# A nanobody against an archaeal DUF1805 domain-containing protein

The surface this nanobody covers on its target, an archaeal DUF1805 domain-containing protein, has two parts: the strands and connecting loop near the N-terminus, and a neighboring helical patch. All structures and binding changes described here are computed, and none has been confirmed by measurement.

Target sequence: MLIEQIPLENGCALGLRFEMQKYPLLVIRAEKGFLMCGYLNVSAAETLGDVAVKVKGVQSFGDMLKATVVEVTKFARELGVETGMTGREALEKMF

Starting nanobody: QVQLVESGGGSVQAGGSLRLSCAASGRTDSLIGMAWFRQAPGKERENVAVIYLKSGNTYYAESVKGRFTISRDNAKNTVYLQMNSLKPEDTAVYYCAAVDRNSYGDYFSSYISYWGQGTQVTVSS

Residues are numbered sequentially along each chain, without an antibody numbering scheme. Every mutation is in the binder, and each variant is compared with the working design, the best one so far.

## Y107F

Would the Y107F variant be a stronger or a weaker predicted candidate for binding the target? Much weaker, the prediction says. Tyr107, in the binder's CDR3, lies against the target's Leu2 and Glu4. Phenylalanine removes only its hydroxyl, yet the complex can no longer be modelled reliably. A polar group may be useful beside Glu4, although the contacts alone do not explain so large a loss. The starting design stays.

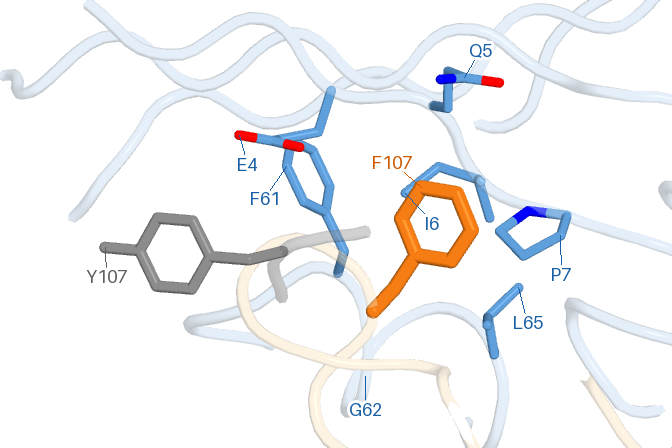
Y107F laid onto the earlier pose near the target's Glu4, Gln5 and Ile6, with the old side chain gray, the new one orange and target residues blue. These views use one predicted model apiece and draw its polar contacts as dashes; the text counts only contacts that most of the models share.

## Y104V and D106E

Is the variant with Y104V and D106E predicted to bind less well than the working design? No, comparable binding is expected. In CDR3, Tyr104 touches the target's Leu65, Lys66 and Arg88 and hydrogen-bonds to Arg88, whereas the smaller valine reaches only Lys66. Glu106 keeps aspartate's contact with the target's Ser60 and its hydrogen bonds to the Phe61 and Gly62 backbone, while also resting against Phe61. A loss and a gain may cancel. The pair is not kept.

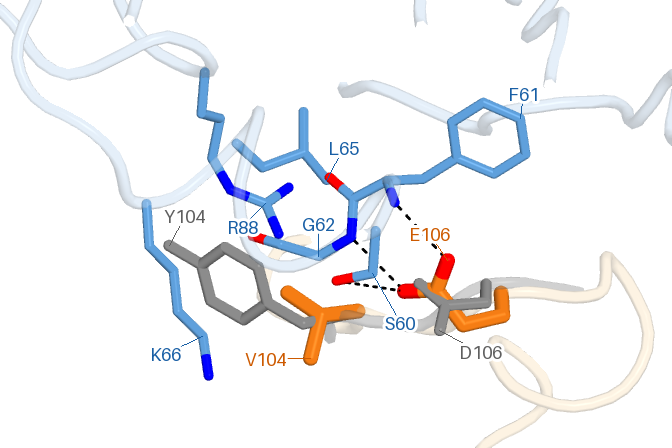
Y104V and D106E with the target's Ser60, Phe61, Gly62, Leu65, Lys66 and Arg88.

## D106M

Is it true that D106M would impair recognition of the target? True, a severe impairment is predicted, and the variant is dropped. The binder's Asp106 hydrogen-bonds to the backbone of the target's Phe61 and Gly62, where a helix begins. Free amide groups at the start of a helix suit a carboxylate. Methionine offers no comparable acceptor, which probably explains why no dependable binding mode emerges.

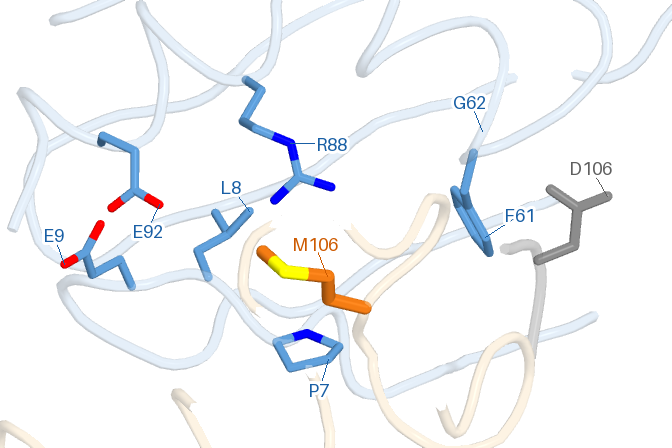
D106M laid onto the earlier pose, with target residues including Phe61, Gly62 and Arg88.

## I32H, K54H and Y111W

Would I32H, K54H and Y111W together make a stronger or a weaker candidate? Far weaker, by prediction, so none is kept. Ile32 in CDR1 covers the target's Pro7, Leu8 and Glu9. Lys54 in CDR2 hydrogen-bonds to the target's Asn10, and Tyr111 in CDR3 meets its Ile6, Pro7 and Leu65. The variant's placement is uncertain. Added polarity at 32, shorter reach at 54 or extra bulk at 111 could each be responsible.

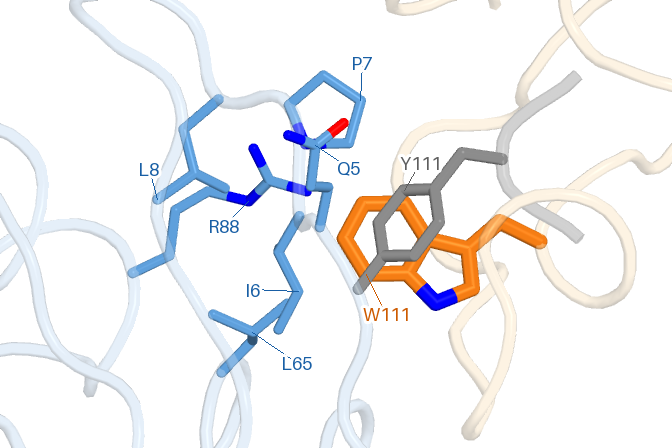
Y111W with the target's Ile6, Pro7, Leu8 and Leu65.

## D106E

Is D106E alone expected to weaken binding? No, better binding is predicted. The binder's Glu106 preserves the contact with the target's Ser60 and the hydrogen bonds to the Phe61 and Gly62 backbone. Its extra methylene seems to supply the added contact with Phe61 while the carboxylate stays engaged. This also suggests that Y104V offset the benefit in the earlier pair. The variant becomes the working design.

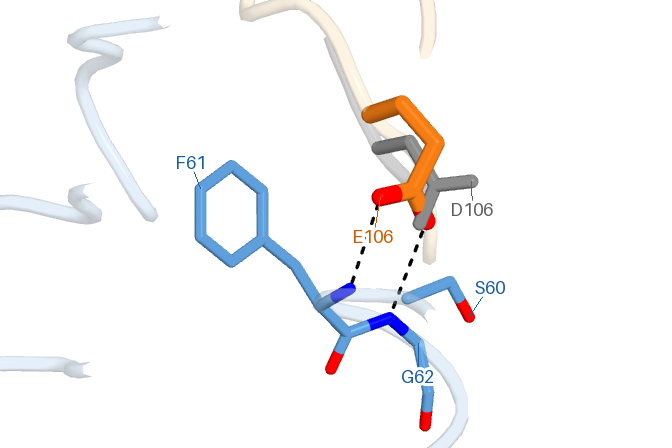
D106E with the target's Ser60, Phe61 and Gly62.

## Y111F

Is it true that Y111F would impair recognition? Not true; predicted recognition stays steady. In the working design, the binder's Tyr111 touches the target's Ile6 and Pro7, and phenylalanine reaches Leu65 as well. Elsewhere, the binder's Tyr52 and Tyr59 gain contact with the target's Gly11 and Cys12 respectively, while its Ile32 leaves Pro7. The hydroxyl appears dispensable on this nonpolar patch, but the mutation is not adopted here.

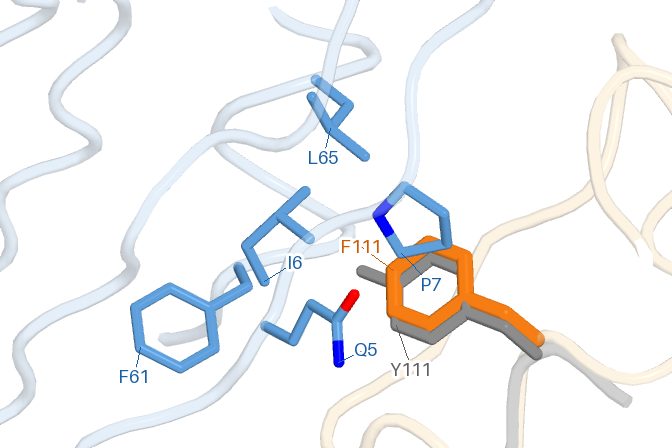
Y111F with the target's Ile6, Pro7, Phe61 and Leu65.

## Y107T

Would Y107T give a stronger or a weaker candidate? Neither; it is predicted to be equivalent, and the working design stands. The binder's Thr107 stays against the target's Glu4 but gives up Leu2, while its Lys54 settles against the target's Asn10. The ring is apparently unnecessary. Tyrosine and threonine share a hydroxyl that phenylalanine lacks, which fits a preference for polarity, although neither shows a hydrogen bond to the target.

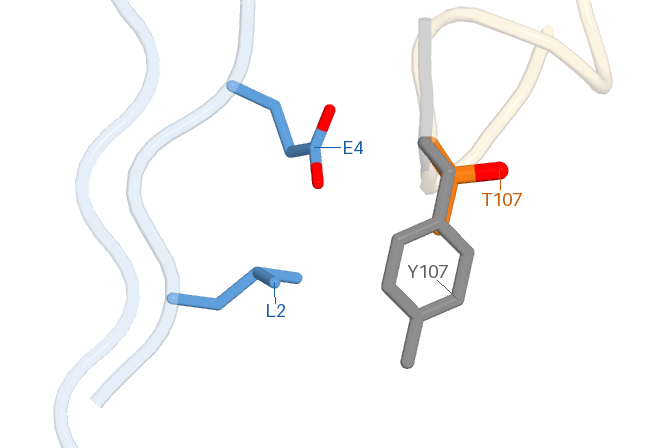
Y107T with the target's Leu2 and Glu4.

## Y111R

Is the Y111R variant expected to bind less well? Yes, much weaker binding is predicted, and it is set aside. Arginine replaces the binder's ring beside the target's Ile6 and Pro7, and the model finds no reliable fit. These nonpolar residues accommodate tyrosine or phenylalanine but probably cannot compensate for burying a charge.

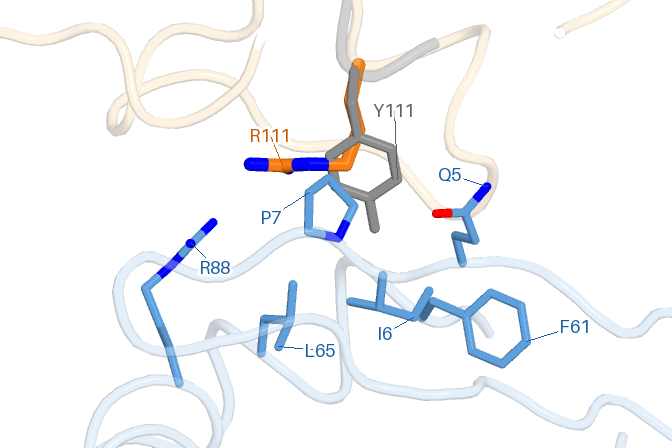
Y111R laid onto the earlier pose near the target's Ile6, Pro7 and Leu65.

## L53F, Y107T and Y111F

Is it true that combining L53F, Y107T and Y111F would impair recognition? Not true; recognition is predicted to improve, and all three are carried forward. The binder's Thr107 again touches the target's Glu4 without Leu2, Phe111 adds Leu65 to Ile6 and Pro7, and Lys54 gains packing against Asn10. Position 53, in CDR2, has no lasting target contact as either leucine or phenylalanine. Because Y107T and Y111F are each neutral alone, the gain could come from their combination or from an indirect effect of Phe53.

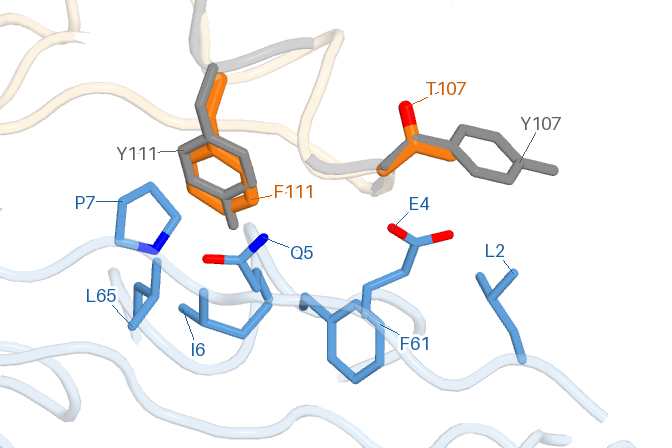
Y107T and Y111F with the target's Leu2, Glu4, Ile6, Pro7 and Leu65.

## G33L and S109R

Would G33L with S109R be a stronger or a weaker candidate? Stronger, according to the prediction, so both join the working design. In CDR1, Leu33 just grazes the target's Pro7, where glycine made no consistent contact. Position 109 in CDR3 has no stable target contact before or after. The binder's Tyr52 gains the target's Gly11, while its Val99 loses Pro7. These small shifts do not clearly explain the improvement, and neither mutation can be credited alone.

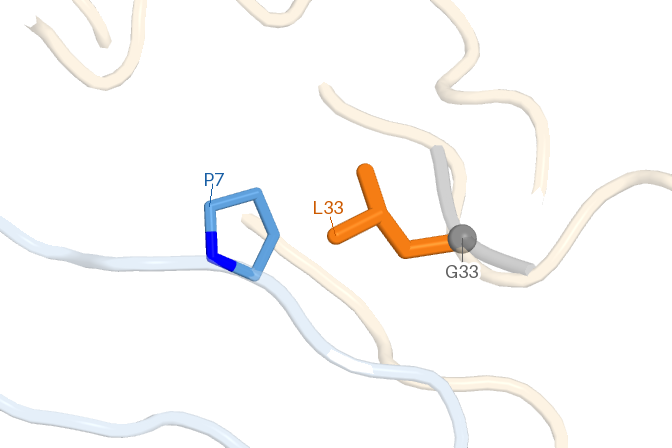
G33L with the target's Pro7.

## V50D, R101K and F108T

Is weaker binding predicted for V50D, R101K and F108T together? Yes, a large loss is expected, and none is retained. Val50 in CDR2 only brushes the target's Gln5. In CDR3, Arg101 forms a salt bridge with the target's Glu9 and a backbone hydrogen bond to its Arg88. The binder's Phe108 makes a backbone hydrogen bond to the target's Glu4 and covers Gln5 and Pro7. The variant has no trustworthy pose, perhaps because of the new charge at 50, the altered salt-bridge geometry or the missing ring.

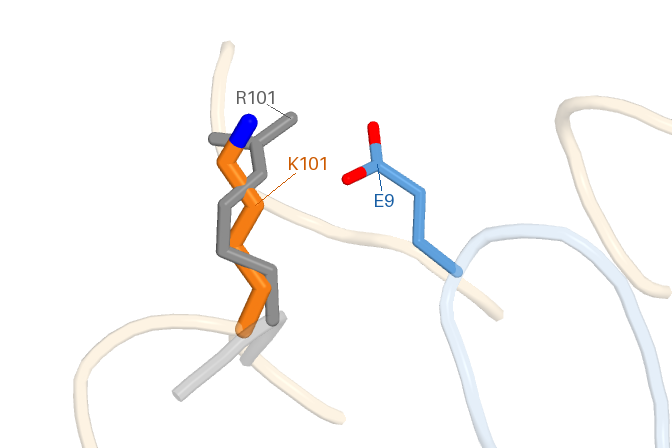
R101K laid onto the earlier pose near the target's Glu9.

## G105L, E106Q and F111Y

Is it true that G105L, E106Q and F111Y would together impair recognition? True, predicted recognition falls sharply, and the variant is discarded. Gly105 in CDR3 lightly touches the target's Phe61 and Gly62, so leucine may crowd that spot. Glutamine removes the charge from the binder's Glu106, which now hydrogen-bonds to the target's Ser60 as well as the helix backbone. Tyrosine was tolerated earlier at binder position 111, beside the target's Ile6 and Pro7, so the other mutations are likelier reasons that the complex cannot be placed confidently.

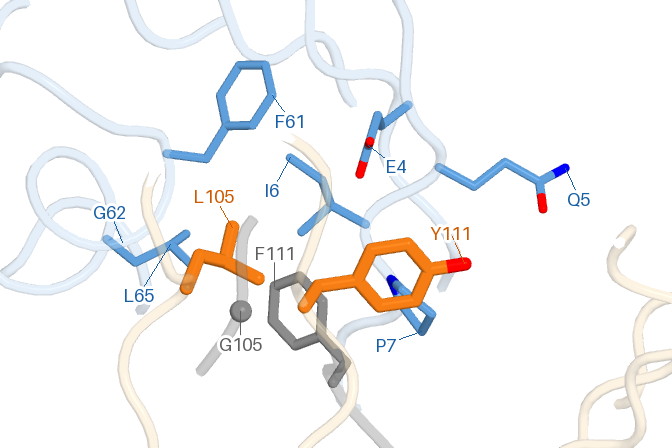
G105L and F111Y with the target's Ile6, Pro7, Phe61, Gly62 and Leu65.

## Y52N, N102S and Y104W

Would Y52N, N102S and Y104W make a stronger or a weaker candidate? A far weaker one is predicted, so the working design remains. Tyr52 in CDR2 spans the target's Pro7, Gly11 and Cys12, a surface asparagine is probably too small to cover. In CDR3, Asn102 skims the target's Arg88, and Tyr104 lies across its Leu65, Lys66 and Arg88, where tryptophan might fit poorly. Without a credible model of the complex, these effects cannot be separated.

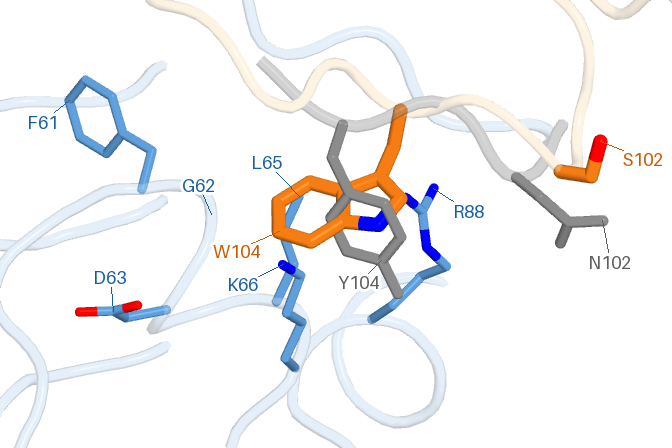
Y104W and N102S laid onto the earlier pose near the target's Leu65, Lys66 and Arg88.

## L33T, Y59N and G105D

Is the variant with L33T, Y59N and G105D expected to bind less well? Yes, far poorer binding is predicted, and it is not kept. The mutations shrink the binder's Leu33 beside the target's Pro7, remove the CDR2 ring that touches the target's Cys12, and put a charge next to the binder's acidic Glu106. No convincing pose results. Both variants that replace Gly105 fare badly, hinting at a need for glycine, but each carries other mutations.

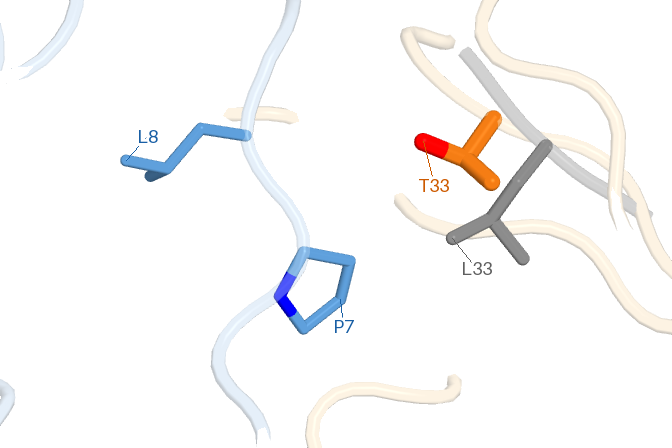
L33T with the target's Pro7 and Leu8.

## I32V and F108R

Is it true that I32V with F108R would impair recognition? True, a major impairment is predicted, and both are left behind. Valine shortens the binder's Ile32, which rests on the target's Leu8 and Glu9. Arginine trades the ring of the binder's Phe108 for a flexible, charged chain over the target's Gln5 and Pro7. That more drastic change is the likelier reason the pose becomes uncertain, though it is not tested alone.

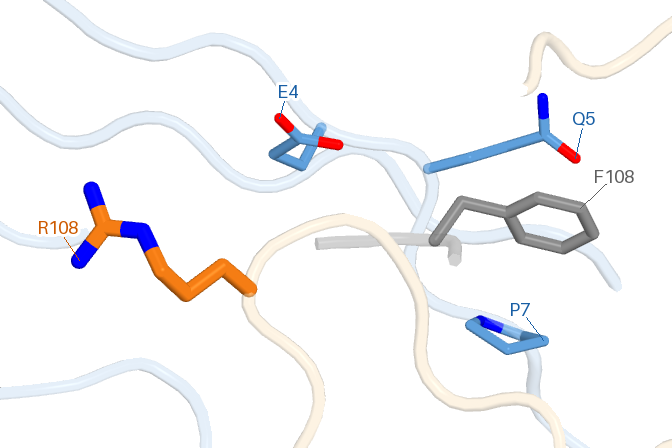
F108R laid onto the earlier pose near the target's Glu4, Gln5 and Pro7.

## L33Y

Would L33Y be a stronger or a weaker candidate? Much weaker, the calculation indicates, and leucine stays. The binder's Tyr33 presses against the target's Pro7 and hydrogen-bonds to the backbone of Leu8, Gly11 and Cys12. The binder's Tyr52 gains a hydrogen bond to the Gly11 backbone, and its Arg101 gains packing against Glu9. However, Tyr52 loses Pro7 and Cys12, and the binder's Lys54 loses its packing against Asn10. The new ring seems to displace its neighbors, at a cost the extra hydrogen bonds do not repay.

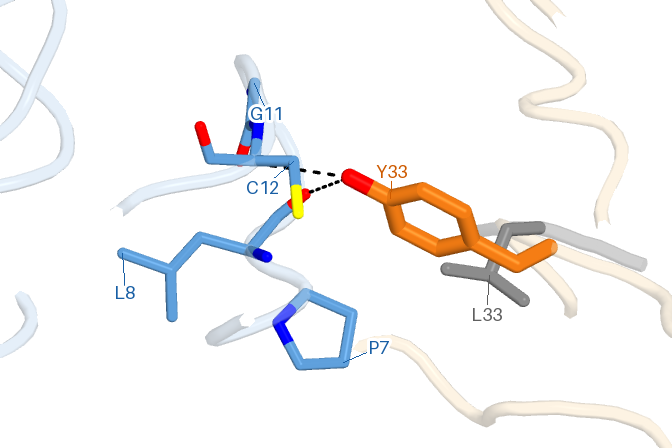
L33Y with the target's Pro7, Leu8, Gly11 and Cys12.

## What this target wants from a binder

The best design carries G33L, L53F, D106E, Y107T, S109R and Y111F. Its interface is modelled confidently, and it is predicted to bind far better than the starting nanobody.

Final sequence: QVQLVESGGGSVQAGGSLRLSCAASGRTDSLILMAWFRQAPGKERENVAVIYFKSGNTYYAESVKGRFTISRDNAKNTVYLQMNSLKPEDTAVYYCAAVDRNSYGETFRSFISYWGQGTQVTVSS

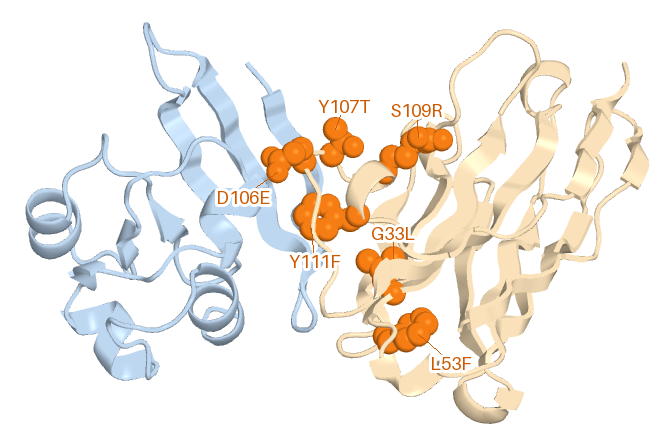
The final complex, with the target pale blue, the binder pale orange and side chains that differ from the start as orange spheres.

The predictions most clearly favor a carboxylate at binder position 106, preferably glutamate, facing the target's Ser60 and the backbone of Phe61 and Gly62. They also favor phenylalanine or tyrosine at 111 over the target's Ile6 and Pro7, threonine or tyrosine at 107 beside Glu4, and tyrosine over valine at 104 against the helical patch.

The modelled interface further relies on the binder's Tyr52 and Phe108 around the target's Pro7, Ile32 on Leu8 and Glu9, Tyr59 on Cys12, Lys54 bonding to Asn10, and Arg101 pairing with Glu9. These positions are only mutated in combinations, so their individual requirements are less certain.

The predictions argue against methionine at 106, phenylalanine at 107, arginine at 111, tyrosine at 33 and, more tentatively, any replacement of Gly105. Overall, they favor keeping the aromatic cover on the target's strands and the acidic anchor at the start of its helix.